# Fitting a minibinder to a restriction endonuclease S subunit

The surface covered by this binder, on a bacterial restriction endonuclease subunit S, was mostly helical, with aromatic and aliphatic side chains bordered by charged residues and loops. The 77-residue minibinder lay across it using its second and third helices.

Target sequence: MRSEWTKKKLSDIADFNPRETIKKGTIAKKIPMDVLRPFYRDISYYVEECFSGGTKFRNGDTIMARITPCLENGKTAQVSILNDGEVGFGSTEYIVFRAKEGITNKDYLYYLVCSPEVRELAIKSMVGSSGRQRVQTDVVKNLEIDVPPLVDQEKIGSFLKSFDDKIALNDRINKNLAA

Starting binder: MSEKIKKMIKENREVLEEKARQNDGLLIKGMGDLEFEIAKEALKAGDYKAFEEAKEVLHKMVDEILEKVAKEKAEKQ

Folding the sequences together gives this model.
């Protein structure tokens, strides 16, 4: 028996740059572009500063650099360092992907965004002058993908997350033992 | 587990091992891509038994690679 996968646009399963509010003058958690590690899921730290603009996001959201060379260098991460219910902010050069509740698993979405199917399309969509090329967000929104049922998304997300968790834990243990 | 999945795992083990050496045991994007493709292959076919078997085999393989790389690094210091 085959699982029922359906072709959908990426914008059918994720909210792009979802609306959020941080009051002007509020001290909030900022995740600058240079904090993002190449090809690494986790965000190592934040700085606290007065909200002055930029993209906004919550825990569970995927943030992807849209500008060369940050995207090509793998600056795509899943937000996990905020307090519960907290809104953080960062570079104007992020695209924020949020899983649509009841439709999309957030861990699956992170790995989908990192996958060649999405990432290579995003890179190929870039336009602009040399050294300042940016992803055309509408091209990424309209990408058609085979979307698994939610139960299979949860299996994929949990599976891939378990490898990132194992590697991260093992790396922390090795650094402690070497000290 | 299907023969296609077994082949994918076998053909990529050496590549994954070398990437682990080059990156001090950190996962890199290419490693995650293999797992994603394997999961899609099994789950799209509705073969949940193959998916669970592949998951187990891959975790064991990653454990072996990380242990081997850590040993080699310690011996060179």
């Amino acid at each position: 028996m085959r699982s029922e996968w359906t072709k959908k646009k990426l914008s059918d399963i994720a909210d792009f740059n979802p609306r959020e509010t941080i009051k002007k003058g509020t001290i909030a958690k900022k995740i600058p572009m240079d904090v993002l590690r190449p090809f690494y899921r986790d965000i190592s730290y934040y700085v606290e500063e007065c909200f002055s603009g930029g993209t906004k996001f919550r825990n569970g959201d995927t943030i992807m650099a849209r500008i060369t060379p940050c995207l090509e260098n793998g600056k795509t991460a899943q937000v996990s360092i905020l307090n519960d219910g907290e809104v953080g902010f960062g570079s104007t050069e992020y695209i924020v992907f949020r899983a649509k509740e009841g439709i999309t698993n957030k861990d699956y979405l992170y790995y989908l965004v990192c996958s060649p199917e999405v990432r290579e399309l995003a890179i190929k969509s870039m336009v602009g002058s040399s050294g300042r090329q940016r992803v055309q967000t509408d091209v990424v929104k309209n990408l058609e993908i085979d979307v698994p049922p939610l139960v299979d998304q949860e299996k994929i997300g949990s599976f891939l997350k378990s490898f990132d968790d194992k590697i991260a834990l093992n790396d922390r243990i090795n650094k402690n033992l070497a000290a | 587990m299907s023969e296609k999945i077994k082949k994918m795992i076998k053909e990529n083990r050496e590549v994954l091992e070398e990437k682990a050496r080059q990156n001090d045991g950190l996962l890199i994007k290419g490693m995650g891509d293999l797992e994603f493709e394997i999961a899609k292959e099994a789950l799209k076919a509705g073969d949940y038994k193959a998916f669970e078997e592949a998951k187990e085999v891959l975790h064991k393989m990653v454990d072996e690679i990380l242990e081997k790389v850590a040993k080699e690094k310690a011996e060179k210091q």

All structures and effects on binding described here were computed, not measured. Each candidate was made from the best design so far and compared with it.

## Lysine 44 to arginine, leucine 58 to proline

This candidate was a far poorer predicted binder than the start. Arg44 kept the contact with target Trp5 and the salt bridge to Asp146, and Pro58 still met target Phe159 and Phe163. Those contacts explained little, although proline, lacking an amide hydrogen, may have destabilized helix 3.

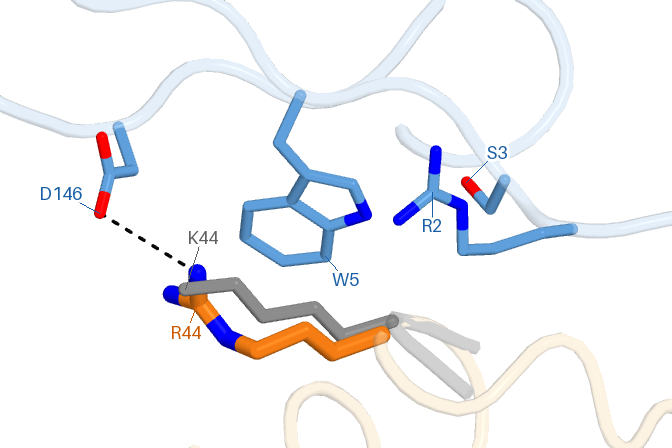
Lysine 44 to arginine is shown near target Trp5 and Asp146, with the old side chain gray, the new orange and target residues blue. The close-ups each come from a single predicted structure, whose polar contacts are dashed; the text counts only contacts that most of the models share.

## Isoleucine 28 to leucine, glutamate 41 to isoleucine

The pair was expected to give a stronger binder, and both mutations were carried forward. In helix 2, Ile28 had made no steady contact, whereas Leu28 reached target Tyr40, Asp164 and Ile167. Neither residue at position 41 engaged the target, so leucine's different branching seemed the likelier cause, though it was not tested alone.

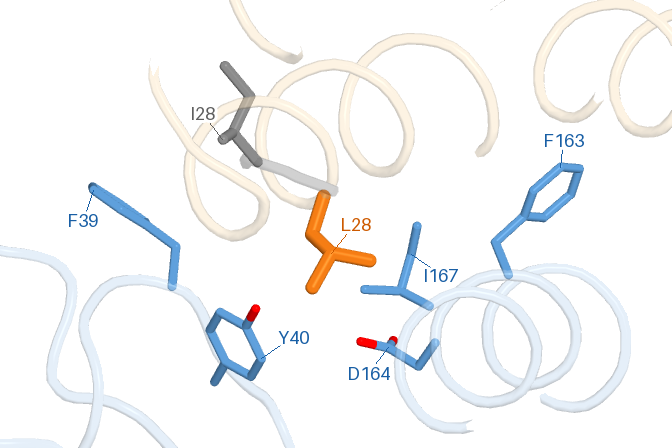
Isoleucine 28 to leucine appears beside target Tyr40, Asp164 and Ile167.

## Leucine 28 to aspartate, phenylalanine 51 to leucine

A poorer predicted binder resulted. Asp28 gave up leucine's packing, only grazing target Phe39 and Ile167, while Leu51 in helix 3 kept target Phe159 but lost Lys155. Both mutations removed hydrophobic surface, so either could have contributed.

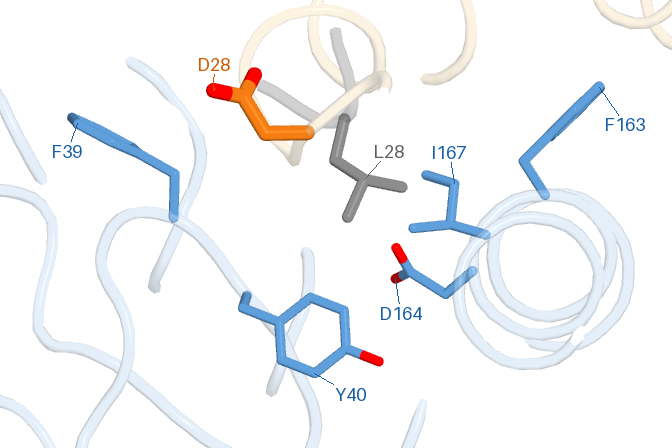
Leucine 28 to aspartate is drawn with target Phe39, Tyr40 and Ile167.

## Lysine 29 to isoleucine, lysine 44 to threonine

This candidate was expected to be a much weaker binder. Ile29 still lay against target Phe39 and removed a positive charge near Arg119. Thr44 kept target Trp5 but lost the salt bridge to Asp146, which binder Lys40 took over. These modest shifts did not explain so large a drop.

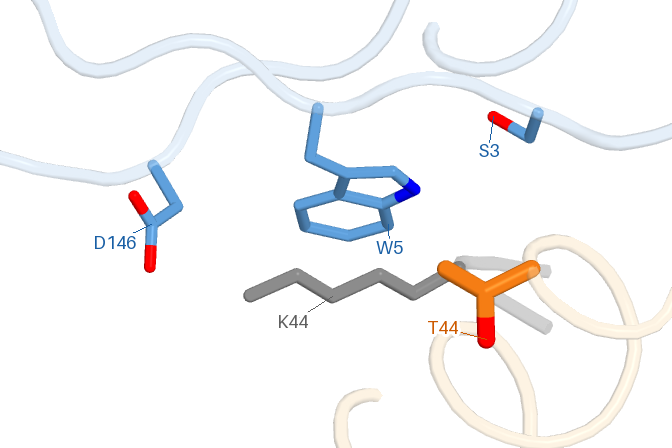
Lysine 44 to threonine is seen with target Ser3, Trp5 and Asp146.

## Phenylalanine 36 to methionine, lysine 44 to glutamate

Predicted binding was about the same, and neither mutation was kept. Phe36, in helix 2, had nestled among target Tyr108, Leu112, Ser115, Ile156 and Leu160; methionine reached only Tyr108 and Leu160. Glu44 lost the bridge to target Asp146, and binder Lys40 again stepped in, suggesting that position 44 did not require a positive charge.

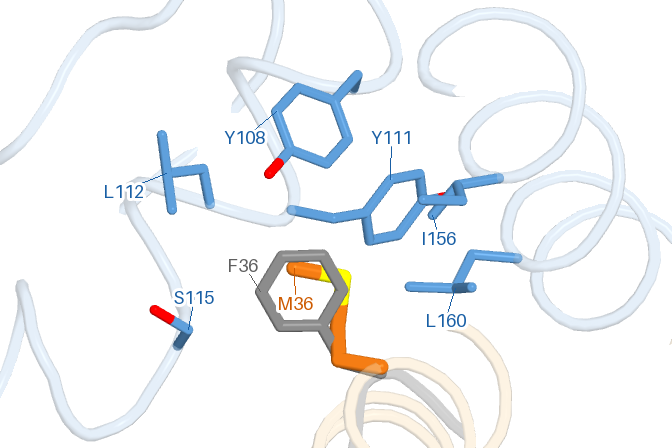
Phenylalanine 36 to methionine is shown among target Tyr108, Leu112 and Leu160.

## Leucine 26 to proline, leucine 43 to glutamate

These helix 2 mutations made a poorer predicted binder. Pro26 loosened the contact with target Phe39 and may have strained the helix. Leu43 had covered target Asp152, Lys155 and Ile156; glutamate gained hydrogen bonds to target Ser3 and Trp5 but lost Lys155 and brought a possibly repulsive charge beside Asp152.

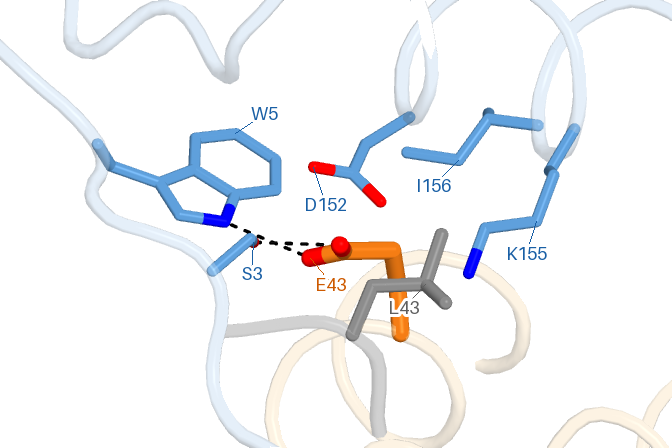
Leucine 43 to glutamate appears with target Ser3, Trp5 and Asp152.

## Methionine 31 to valine, alanine 45 to threonine

The candidate was a comparable predicted binder and was set aside. In helix 2, valine met target Phe163 as methionine had, and position 45 only brushed the target's N-terminus with either side chain.

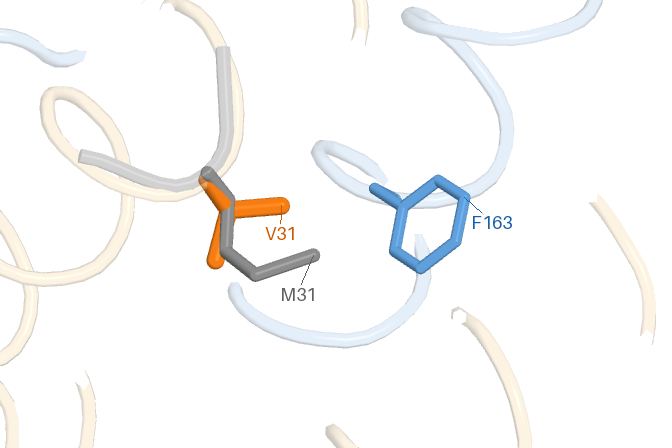
Methionine 31 to valine is drawn beside target Phe163.

## Methionine 31 to tryptophan, phenylalanine 36 to methionine

Expected binding hardly moved, so the best design so far stood. Trp31 retained target Phe163, while Met36 touched target Tyr108, Tyr111, Ile156 and Leu160, giving up Leu112 and Ser115. A flexible hydrophobic chain could apparently substitute for the phenyl ring.

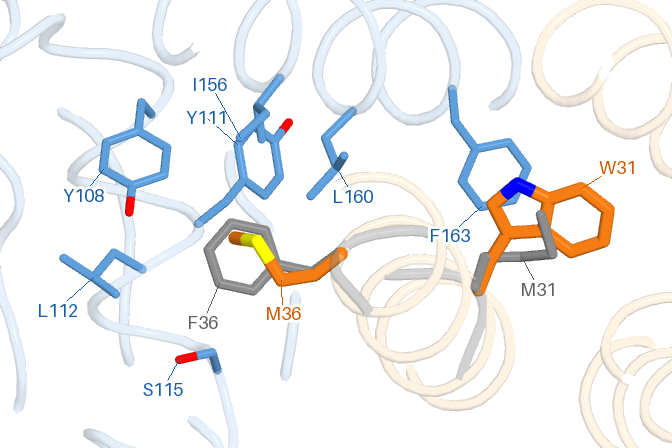
Methionine 31 to tryptophan and phenylalanine 36 to methionine appear with target Tyr108, Leu160 and Phe163.

## Aspartate 24 to asparagine, valine 62 to leucine

This was a better predicted binder and became the best design so far. In helix 2, Asn24 kept target Tyr40 and Ile167 and replaced a like-charge approach to Asp171 with a hydrogen bond. In helix 3, Val62 had touched only target Phe163; the longer leucine added Lys166 and Ile167. Relieved repulsion, fuller packing or both could have helped.

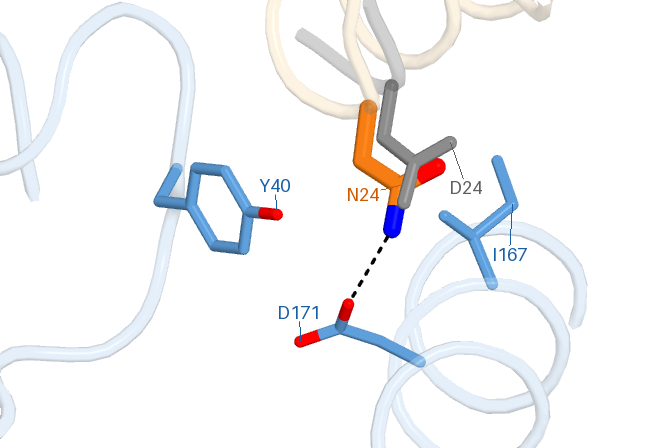
Aspartate 24 to asparagine is shown with target Tyr40, Ile167 and Asp171.

## Leucine 58 to phenylalanine, leucine 66 to glutamate

A far weaker binder was expected from these helix 3 mutations. Phe58 kept target Phe159 and Phe163, and Glu66 traded packing against target Asn170 for a hydrogen bond to it and a salt bridge to Lys166. However, binder Asn24 and Leu27 both lost target Ile167. Perhaps the bulkier ring or the new charge disturbed how the helices sat.

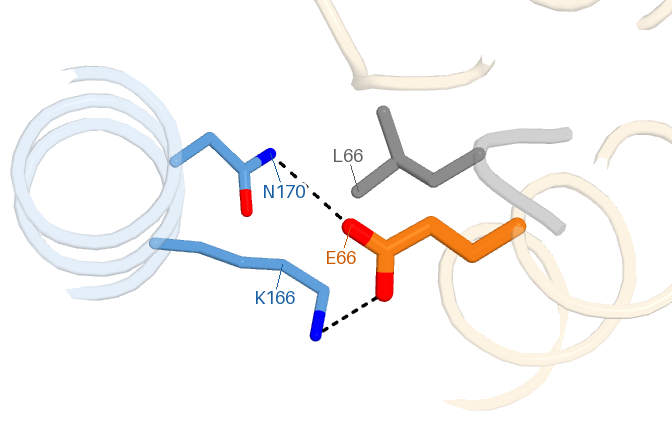
Leucine 66 to glutamate is seen beside target Lys166 and Asn170.

## Glycine 32 to tryptophan, tyrosine 48 to lysine

The candidate was a poorer predicted binder. Gly32 in helix 2 had scarcely reached the target, whereas tryptophan spread across its Phe39, Tyr111, Leu160 and neighbors and hydrogen-bonded to Asp164. In helix 3, Lys48 lost tyrosine's packing and its hydrogen bond to target Asp152, and placed like charge near Lys155. That cost may have outweighed the new contacts, or tryptophan may itself have crowded the interface.

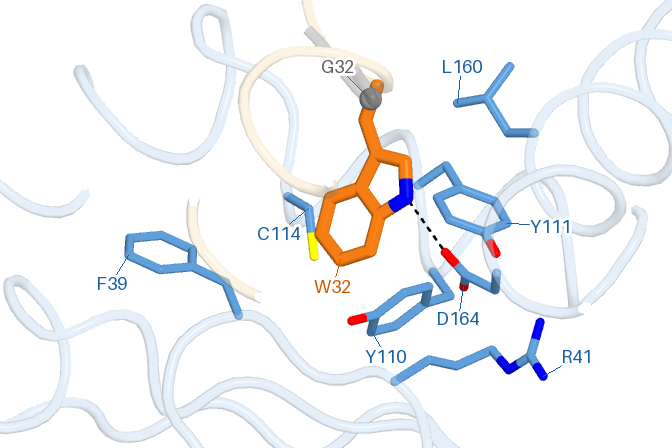
Glycine 32 to tryptophan is drawn among target Phe39, Tyr111, Leu160 and Asp164.

## Leucine 26 to alanine, glutamate 35 to lysine

Predicted binding stayed level, and the pair was not adopted. Ala26 lost only a glancing contact with target Phe39. Despite the reversed charge, Lys35 in helix 2 still lay across target Phe159, Leu160 and Phe163, adding a hydrogen bond to the Phe159 backbone.

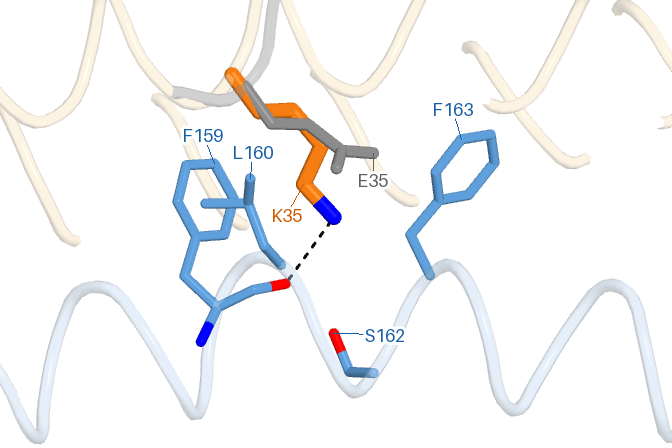
Glutamate 35 to lysine appears against target Phe159, Leu160 and Phe163.

## Asparagine 24 to aspartate, glutamate 35 to aspartate

This candidate was expected to bind about equally well and was not kept. Asp35 preserved glutamate's contacts, while Asp24 lost target Tyr40 and the hydrogen bond to Asp171, restoring the like-charge pairing. That tolerance hinted that binder Leu62 had mattered more in the earlier gain.

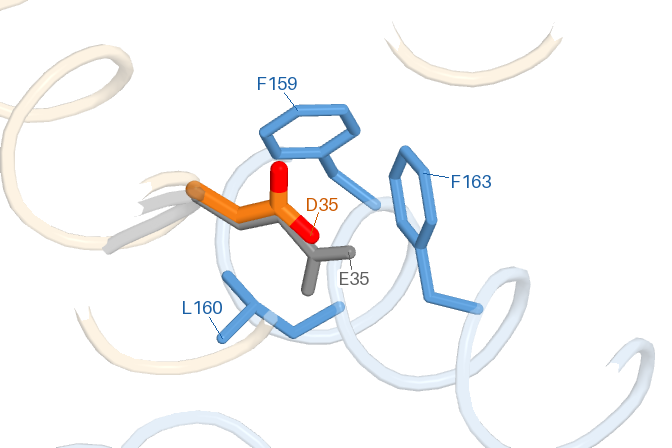
Glutamate 35 to aspartate is shown with target Phe159, Leu160 and Phe163.

## Leucine 28 to threonine, leucine 62 to methionine

Together these gave a weaker predicted binder. Met62 retained leucine's partners, but Thr28 lost target Tyr40 and only skimmed Asp164 and Ile167. Lost packing at position 28 was the plausible cause, consistent with isoleucine and aspartate there.

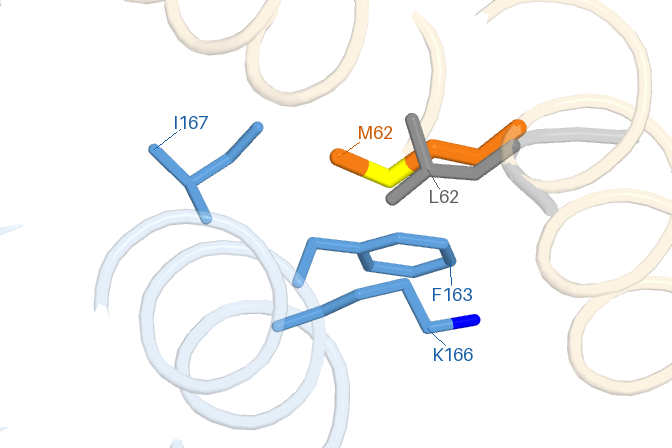
Leucine 62 to methionine is seen with target Phe163, Lys166 and Ile167.

## Asparagine 24 to tyrosine, methionine 31 to alanine

The prediction was for a similar binder, and neither mutation was retained. Tyr24 lost the hydrogen bond to target Asp171 and sat only loosely against Tyr40 and Ile167. Even alanine at position 31 reached target Phe163, suggesting that size mattered little there.

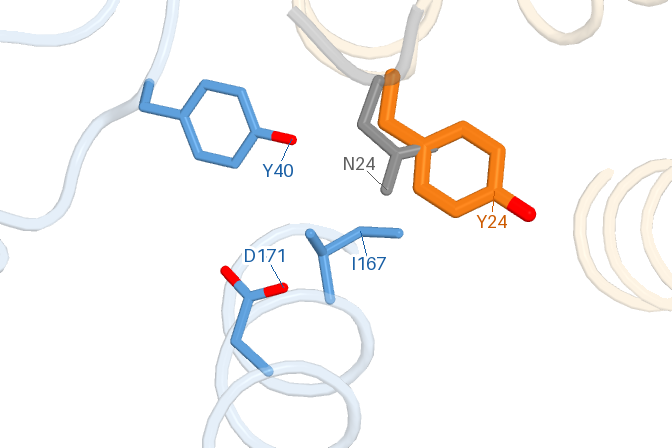
Asparagine 24 to tyrosine is drawn near target Tyr40, Ile167 and Asp171.

## Leucine 34 to phenylalanine, glutamate 35 to glycine

Expected binding was essentially unchanged, and the candidate was passed over. Position 34 in helix 2 had no lasting target contact either way. Gly35 surrendered most of the packing against target Phe159, Leu160 and Phe163, so glutamate had probably contributed little overall.

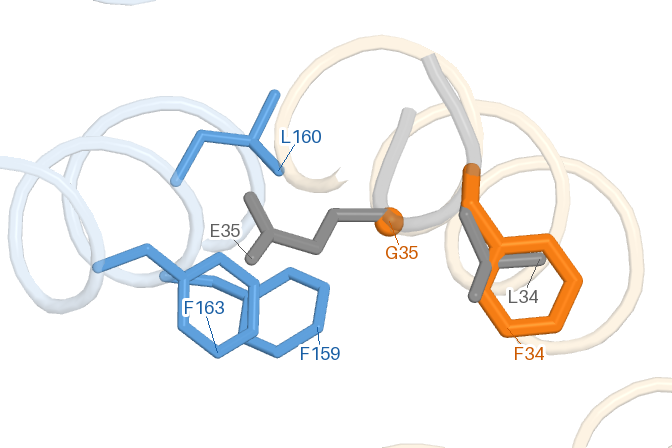
Leucine 34 to phenylalanine and glutamate 35 to glycine appear with target Phe159, Leu160 and Phe163.

## Tyrosine 48 to glutamine, aspartate 63 to glutamate

This was an equivalent predicted binder and was not taken forward. Glu63 in helix 3 preserved the salt bridge to target Lys166. Gln48 lost target Asp152 but still lay against Lys155 and hydrogen-bonded to it, which may explain why it was tolerated.

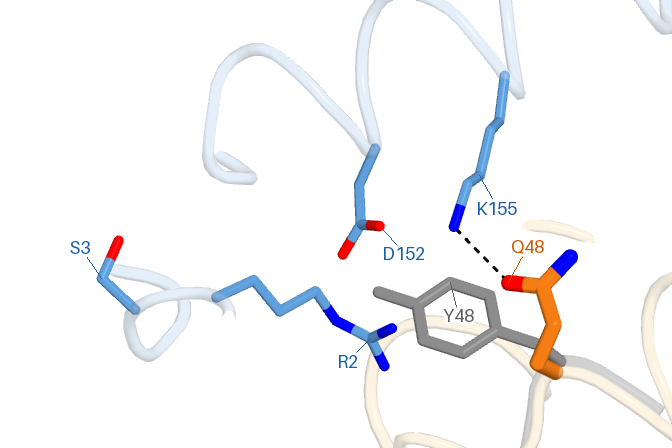
Tyrosine 48 to glutamine is shown beside target Asp152 and Lys155.

## What the target wants from a binder

The best design overall, a far better predicted binder than the start, combined isoleucine 28 to leucine, glutamate 41 to isoleucine, aspartate 24 to asparagine and valine 62 to leucine. Its interface was modelled with confidence.

Final binder: MSEKIKKMIKENREVLEEKARQNNGLLLKGMGDLEFEIAKIALKAGDYKAFEEAKEVLHKMLDEILEKVAKEKAEKQ

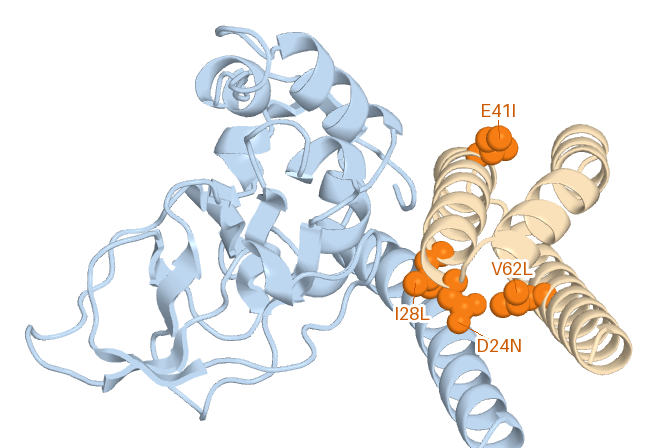
The whole complex is shown with the target pale blue, the binder pale orange and the mutated side chains as orange spheres.

The predictions favored hydrophobic coverage of the target helix bearing Phe159, Phe163 and Ile167, although paired mutations left each individual preference an inference. On the binder, that meant leucine at 28, a long aliphatic chain such as leucine at 62, and keeping Leu43, Phe51, Leu58 and Leu66. Position 36 accepted phenylalanine or methionine, and 48 suited a neutral hydrogen-bonding side chain. Binder His59 and Asp63 supplied polar contacts to target Lys166, while binder positions 24, 31 and 35 were permissive.

The predictions argued against prolines in the binder's helices, short polar residues at 28, glutamate at 43 and lysine at 48. They also strongly disfavored Phe58 with Glu66, and Ile29 with Thr44. Extra hydrogen bonds or salt bridges did not ensure a better predicted binder when existing packing was lost.